# Side-chain swaps in a minibinder for the Der KH-like domain

The starting design was an 80-residue helical minibinder modelled against the KH-like domain of the GTPase Der from Solidesulfovibrio magneticus. All structures and outcomes here came from computer prediction, not from laboratory measurement.

Target sequence: IRIGTGELNRAMRASLDKHQPPLVNGRRAKFYYLTQAADAPPTFVFFVSDTERVRDSYIKYLENSLRKLFGIATAPVKVVCRASH

Starting design: SYEERVANYRILLRVLRKDLRKAESMPIEDLEEIIAQIERIEDAVKDSPDAGTKAYKEILKSLKEIRKKFEKVLERRKAQ

In silico complex, binder last:
Amino acid sequence: IRIGTGELNRAMRASLDKHQPPLVNGRRAKFYYLTQAADAPPTFVFFVSDTERVRDSYIKYLENSLRKLFGIATAPVKVVCRASH
Amino acid sequence: SYEERVANYRILLRVLRKDLRKAESMPIEDLEEIIAQIERIEDAVKDSPDAGTKAYKEILKSLKEIRKKFEKVLERRKAQ
Repeated sequence: IRIGTGELNRAMRASLDKHQPPLVNGRRAKFYYLTQAADAPPTFVFFVSDTERVRDSYIKYLENSLRKLFGIATAPVKVVCRASH
Repeated sequence: SYEERVANYRILLRVLRKDLRKAESMPIEDLEEIIAQIERIEDAVKDSPDAGTKAYKEILKSLKEIRKKFEKVLERRKAQ
């Protein structure tokens, strides 16, 4: 499956608005951009302020949101975070 | 590290330039979202402790150039 960059970023923004990242050491990770780097398996790259504030459970929440919205039921996906701050 | 953050911004710029090559065929709402996200990235670069460095100034300049190109495409598409 290939999802357009605009759709991905709208989905990410909506997910962040619904359930913001948790505080980690007094700050929340900021998510700046989402892109799909590969199709098989679908590989999603999040550009974030810092990776140490990105909890695995929050990444799972974002992955599950993408799966639900775009119909990626049980197929494997890869999720990668890159710090850009 | 500083070098890692600079390298990651440069990767992001490459991704944005790739998306820019597809801009003429994107839905208008996609163009609008990408422009908004670039503005958020510009704000993050300006607010960084490293904002005064040469690399961050170059990154900010590149982000602004890319955003303006997306905006030009959006304007043309809305005028049609």

The binder rested on the target through its first two helices. Helix 1 began at the target's C-terminal tail, where binder R5, N8 and Y9 hydrogen-bonded to the backbone of H85, A83 and S84, respectively. It then crossed the target's strands, laying I11, L12, V15 and L16 on a patch formed by Y33, T35 and F47. Binder D19 followed, with hydrogen bonds to target T5 and Y33.

Helix 2 ran along a target helix, with binder E29 and D30 forming salt bridges to target R10 and binder Q37 hydrogen-bonding to target N9 and R13. Farther along, binder I41 and A44 met target Y32. Every swap below was made in the binder, and each variant was compared with the working design, the best one up to that point.

## D30→W

Binder D30, in helix 2, lay against target G6 and formed a salt bridge with R10. D30→W yielded a binder predicted to grip the target less firmly than the starting design, and it was not kept. The variant could not be placed on the target with confidence. Glycine lets a neighbouring helix approach closely, so there was probably too little room for tryptophan.

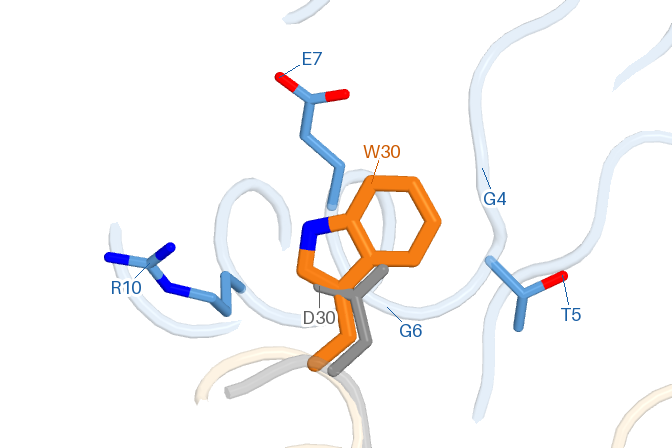
D30→W near target T5, G6, E7 and R10, with the old side chain in gray, the new one in orange and target residues in blue. Here and below, any dashes link polar atoms that lie close in one sampled model; the text follows the consensus of the predictions, so the two can differ.

## L16→F

Binder L16, in helix 1, rested on target Y33. In the model, L16→F appeared to leave the binder worse at binding, so leucine stayed. Phenylalanine still touched Y33 but found no new partner, while binder Q37 lost its hydrogen bond to the backbone of target Y32. The larger ring may have disturbed the seating of the neighbouring helix.

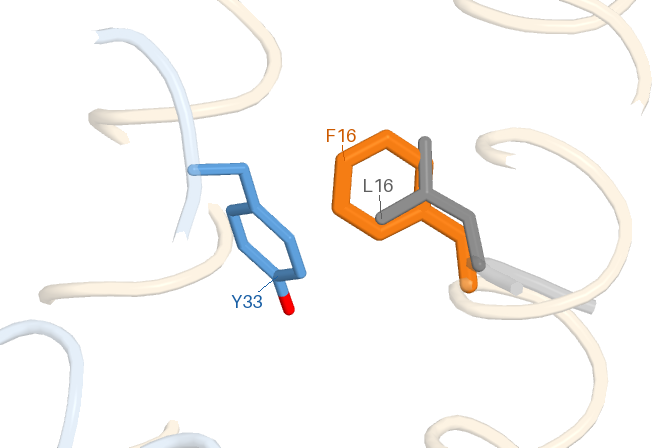
L16→F beside target Y33.

## E33→V

Binder E33, in helix 2, leaned on target N9 and R10 without forming a salt bridge. The E33→V variant was predicted to bind more tightly and became the working design. Valine kept both partners, although binder Q37 let go of target N9 and binder Y9 left target H85. A compact nonpolar group may have covered this spot without the cost of partly burying an unpaired charge.

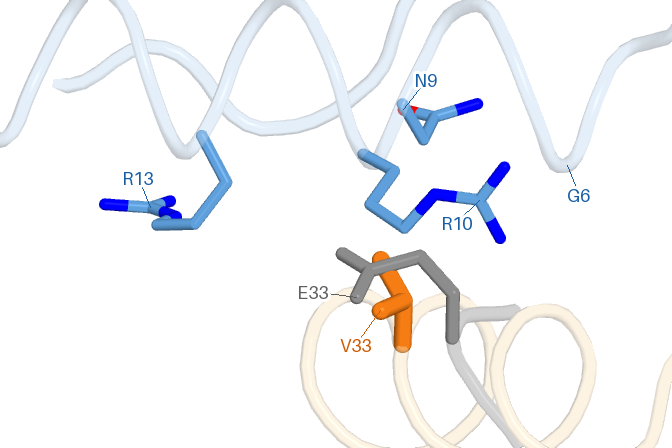
E33→V with target G6, N9, R10 and R13.

## N8→K

In the working design, N8 of helix 1 sat against target R82 and A83, hydrogen-bonding to R82 and to the A83 backbone. With N8→K in place, the modelled binder engaged the target less well, and the swap was dropped. Lysine only grazed target F47 and A83. The likely costs were the loss of the short amide's hydrogen bonds and a positive charge brought near R82.

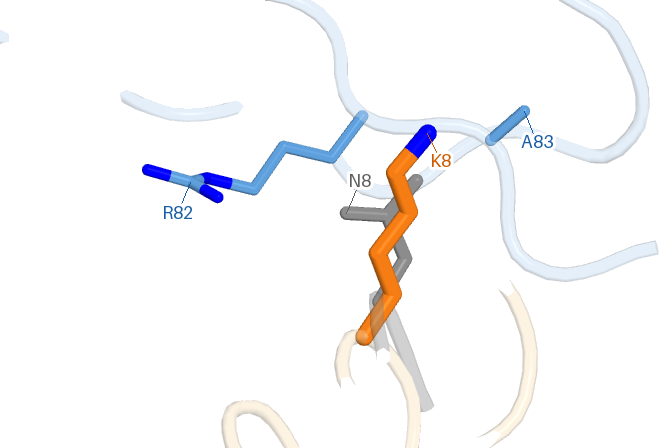
N8→K next to target R82 and A83.

## R40→W

Binder R40, in helix 2, held its positive charge close to that of target R13. Once R40→W was made, the binder was expected to bind more loosely, so arginine remained. Tryptophan removed the like-charge pairing and lay against target R13 and Y32. Both changes looked favourable, and the contacts did not explain the result.

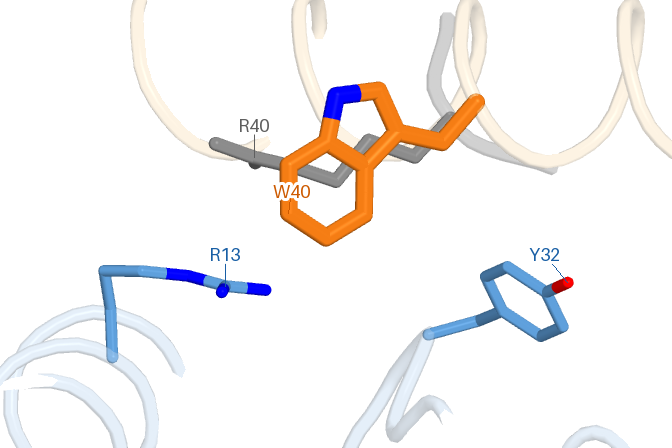
R40→W with target R13 and Y32.

## R5→L

Binder R5, near the start of helix 1, by now touched only target H85. R5→L gave a firmer predicted grip and was carried forward. Leucine spread across target A83, S84 and H85. A shorter, uncharged side chain probably settled against this tail more easily than a long, flexible, charged one.

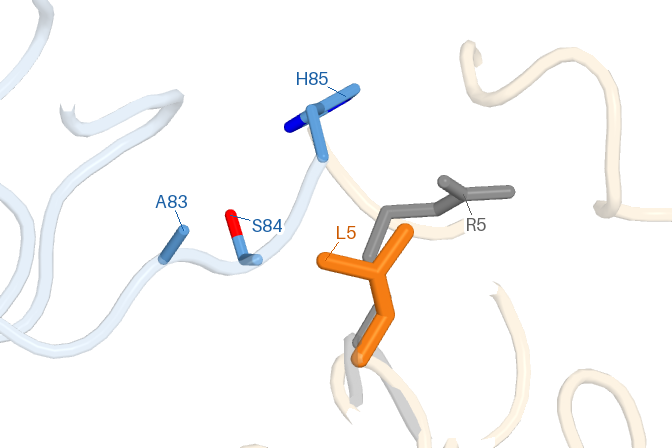
R5→L along target A83, S84 and H85.

## L5→T

The new binder L5 lay along target A83, S84 and H85. In the model, L5→T left the binder about as good at binding as before, and leucine was retained. Threonine kept S84 and H85 but no longer reached A83. This suggested that the earlier gain owed more to replacing arginine with something compact and neutral than to leucine's particular shape.

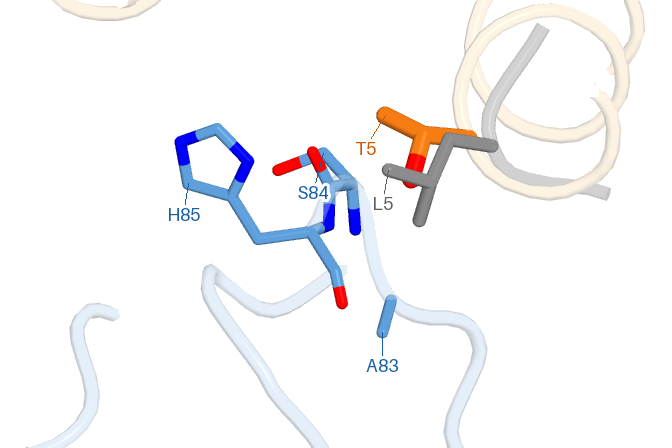
L5→T along target A83, S84 and H85.

## Q37→N

Binder Q37, in the middle of helix 2, touched target R13 and Y33 and hydrogen-bonded to R13 and the Y32 backbone. The Q37→N variant was computed to bind more tightly and replaced the working design. Asparagine kept both hydrogen bonds, restored the one to target N9, and rested on Y32 and Y33. Binder R40 also came into contact with target R13. With one methylene fewer, the amide apparently fitted better among these polar groups.

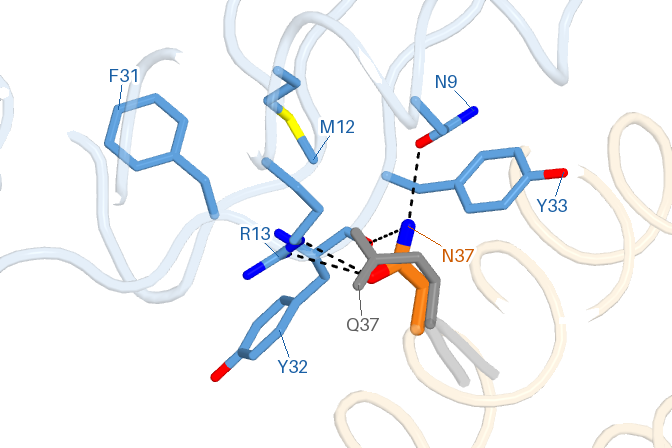
Q37→N among target N9, M12, R13, F31, Y32 and Y33.

## L12→A

Binder L12, in helix 1, lay against both Y33 and F47 of the target. With L12→A in place, predicted engagement was far worse, and the swap was discarded. Alanine touched F47 but lost Y33, probably leaving a gap in the hydrophobic centre of the interface. A like-charge approach between binder K18 and target R2 also disappeared, evidently without making up for the loss.

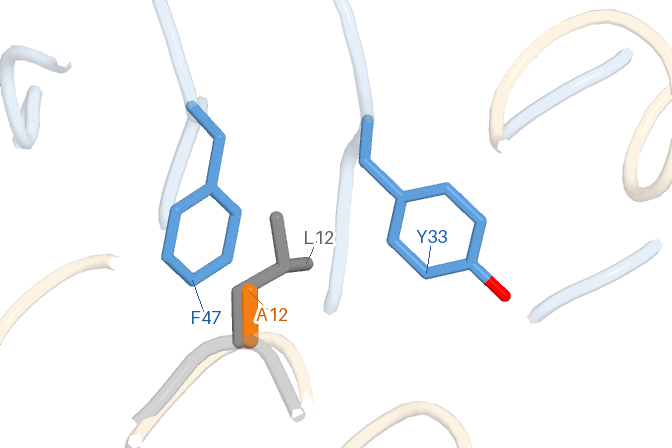
L12→A with target Y33 and F47.

## Y56→S

Binder Y56, in helix 3, only brushed target S84. After Y56→S, the modelled binder held the target more loosely, so tyrosine was kept. Serine made no lasting contact with the target. So faint an original contact hardly explained the loss, though the ring may also have helped to support the binder's own helices.

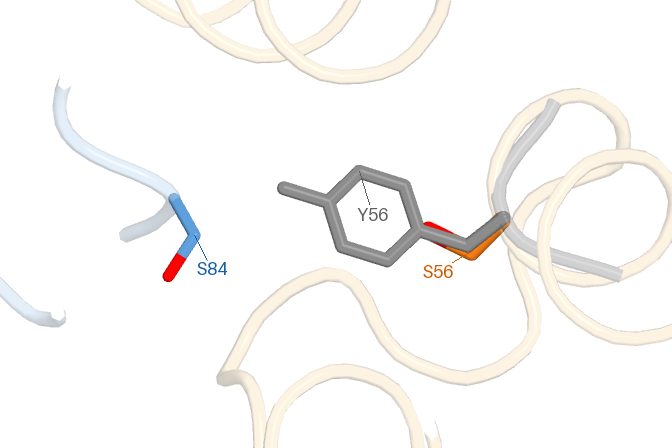
Y56→S near target S84.

## D30→S

Binder D30 still sat against target G6 and paired with R10. D30→S produced a binder predicted to grip more firmly, and it became the working design. Serine stayed on G6 and replaced the salt bridge with a hydrogen bond to R10. Together with the tryptophan result, this suggested that small size mattered more here than negative charge.

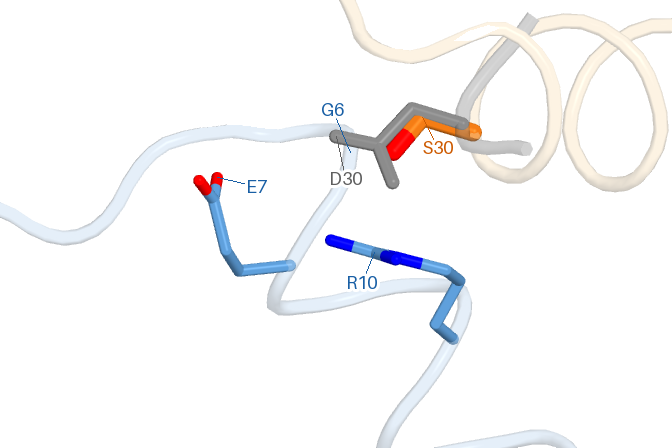
D30→S with target G6, E7 and R10.

## Y9→A + A44→G

Binder Y9, in helix 1, touched target S84, and binder A44, in helix 2, touched target Y32. In the model, Y9→A + A44→G appeared to improve binding, and both swaps were carried forward. Alanine kept the S84 contact, and the glycine backbone hydrogen-bonded to target H85. Binder Y56 now bonded to the S84 backbone and rested on H85, while binder N8 regained contact with target A83. Some contacts elsewhere lapsed, including binder N37 on target Y33. Removing bulk may have let the tail settle between the binder's helices, but neither swap could be credited alone.

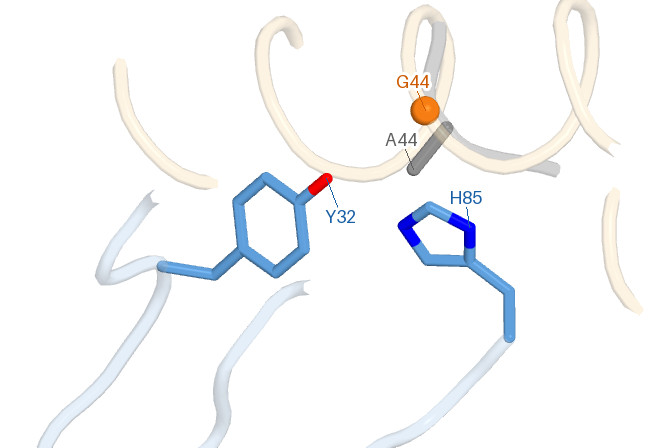
A44→G, one of the paired swaps, with target Y32 and H85.

## I11→V + D19→L

In helix 1, binder I11 rested on target F47, and binder D19 hydrogen-bonded to target T5 and Y33. The I11→V + D19→L variant was predicted to bind far less tightly and was set aside. No reliable bound arrangement emerged. Leucine could not supply aspartate's hydrogen bonds, and valine offered less reach toward F47, so either swap or both could have been responsible.

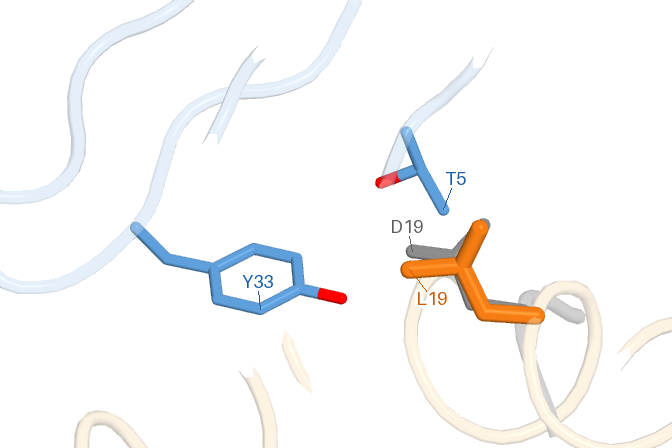
D19→L near target T5 and Y33, with the variant laid onto the earlier design's pose.

## D19→Q + G44→Q

Binder D19 bonded to target T5 and Y33, while the backbone of binder G44 bonded to target H85. With D19→Q + G44→Q in place, the target was expected to be engaged far less well, and neither swap was kept. The position of the binder on the target was again uncertain. Glutamine at 19 lacked aspartate's charge and short reach, and at 44 it may have crowded the tail. The two effects could not be separated.

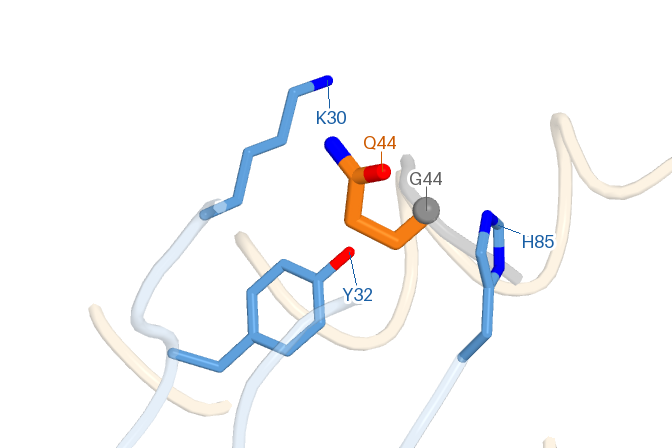
G44→Q, one of the paired swaps, near target K30, Y32 and H85.

## G44→V

Binder G44 met target H85 through its backbone hydrogen bond. Once G44→V was made, predicted binding was far looser, so glycine stayed. Valine pressed on target Y32 and H85, but the hydrogen bond was gone, and binder A9 and Y56 both lost their links to target S84. The branched side chain probably displaced the tail, and it may also have suited the helix poorly. Bulk at 44 could therefore have accounted for the preceding result without any contribution from position 19.

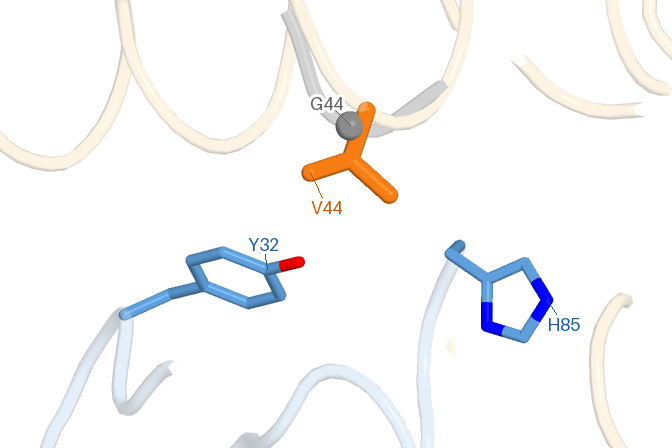
G44→V with target Y32 and H85.

## I41→F

Binder I41, in helix 2, lay against target Y32. I41→F yielded a binder with about the same predicted grip, and isoleucine was retained. Phenylalanine reached target S84 and H85 as well as Y32. Elsewhere, binder L5 gained target S84, I11 gained R82 and S48 gained H85. However, binder A9 left S84, and binder G44 and Y56 lost their hold on H85. The gains and losses seemed to cancel.

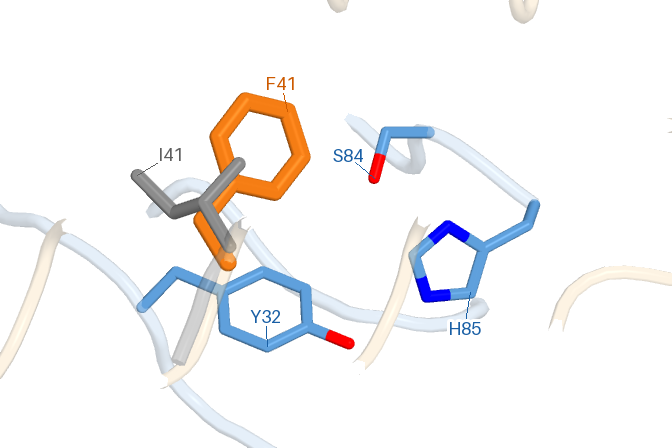
I41→F with target Y32, S84 and H85.

## I11→M

Binder I11 rested on target F47. In the model, I11→M left the binder no better or worse at binding to any clear degree, and the working design was unchanged. Methionine touched both F47 and R82, and binder V45 and S48 met target H85. In exchange, binder N8 no longer lay against target A83, A9 left S84, and G44 lost its bond to H85. The site appeared to accept a longer nonpolar chain without benefiting from it.

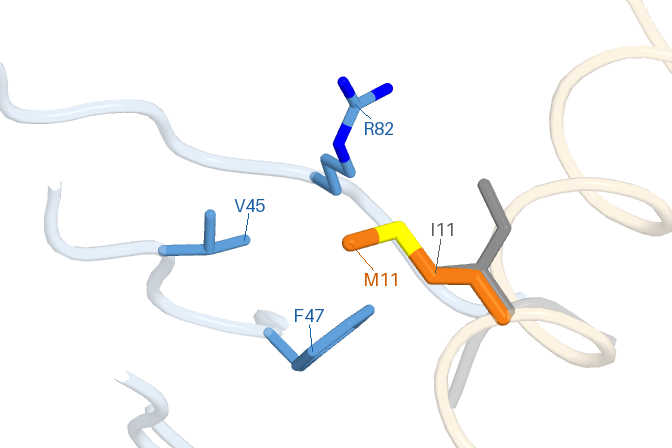
I11→M with target V45, F47 and R82.

## L12→T

Binder L12 still spanned target Y33 and F47. The L12→T variant was computed to bind far less tightly and was not kept. It could not be confidently positioned on the target. Like alanine, threonine was probably too short to fill the space between the aromatic rings, and it also brought a hydroxyl into a largely nonpolar site.

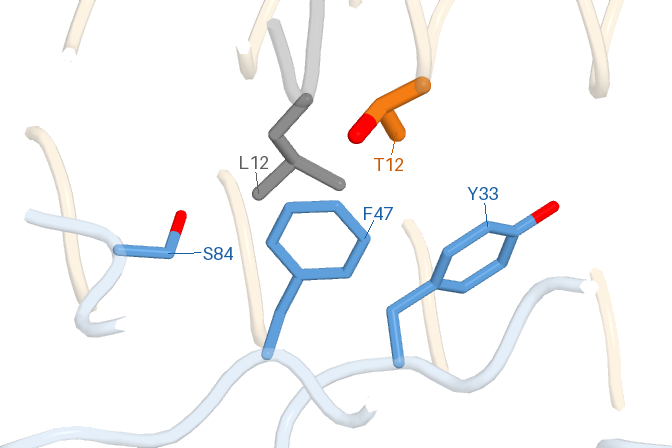
L12→T near target Y33, F47 and S84.

## The final design

The best design overall carried R5→L + Y9→A + D30→S + E33→V + Q37→N + A44→G. It was predicted to bind far better than the starting design, and its interface was modelled with confidence. In this model, binder S30 still sat on target G6 but no longer showed its hydrogen bond to R10.

Final design: SYEELVANARILLRVLRKDLRKAESMPIESLEVIIANIERIEDGVKDSPDAGTKAYKEILKSLKEIRKKFEKVLERRKAQ

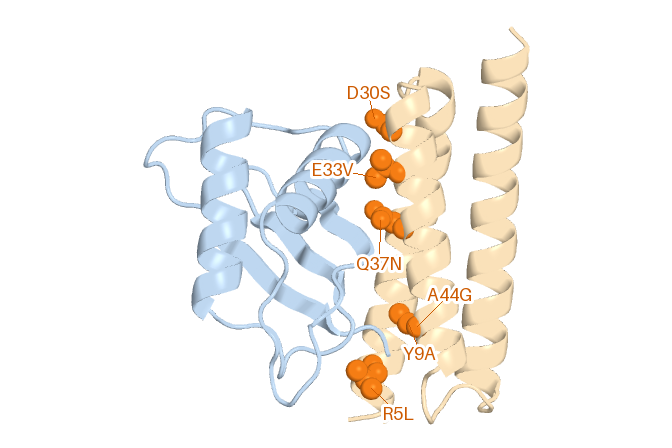
The whole final complex, with the target in pale blue, the binder in pale orange and the side chains that differ from the start as orange spheres.

## What the predictions favoured

Against target Y33, T35 and F47, the predictions favoured a nonpolar face made of binder I11, L12, V15 and L16. Leucine at 12 appeared central, since both shorter replacements fared far worse. Extra bulk did not help, with phenylalanine worse at 16 and methionine neutral at 11. Binder D19 bonded to target T5 and Y33 and seemed prudent to keep, although it was never changed alone.

Along the target helix, the predictions favoured compact, uncharged side chains: serine at binder position 30 against G6, valine at 33 against N9 and R10, and asparagine at 37 bonding to N9, R13 and the Y32 backbone. Binder E29, never varied, kept its salt bridge with R10. Tryptophan was disfavoured at both 30 and 40, even though at 40 it removed a like-charge pairing.

At the target's tail, from R82 to H85, the predictions favoured room and hydrogen bonds. That meant leucine or threonine at binder position 5, asparagine rather than lysine at 8, tyrosine at 56, and alanine at 9 together with glycine at 44. Beside target Y32, position 41 accepted isoleucine or phenylalanine. The clearest changes to avoid were shrinking the side chain at 12 and adding bulk at 44.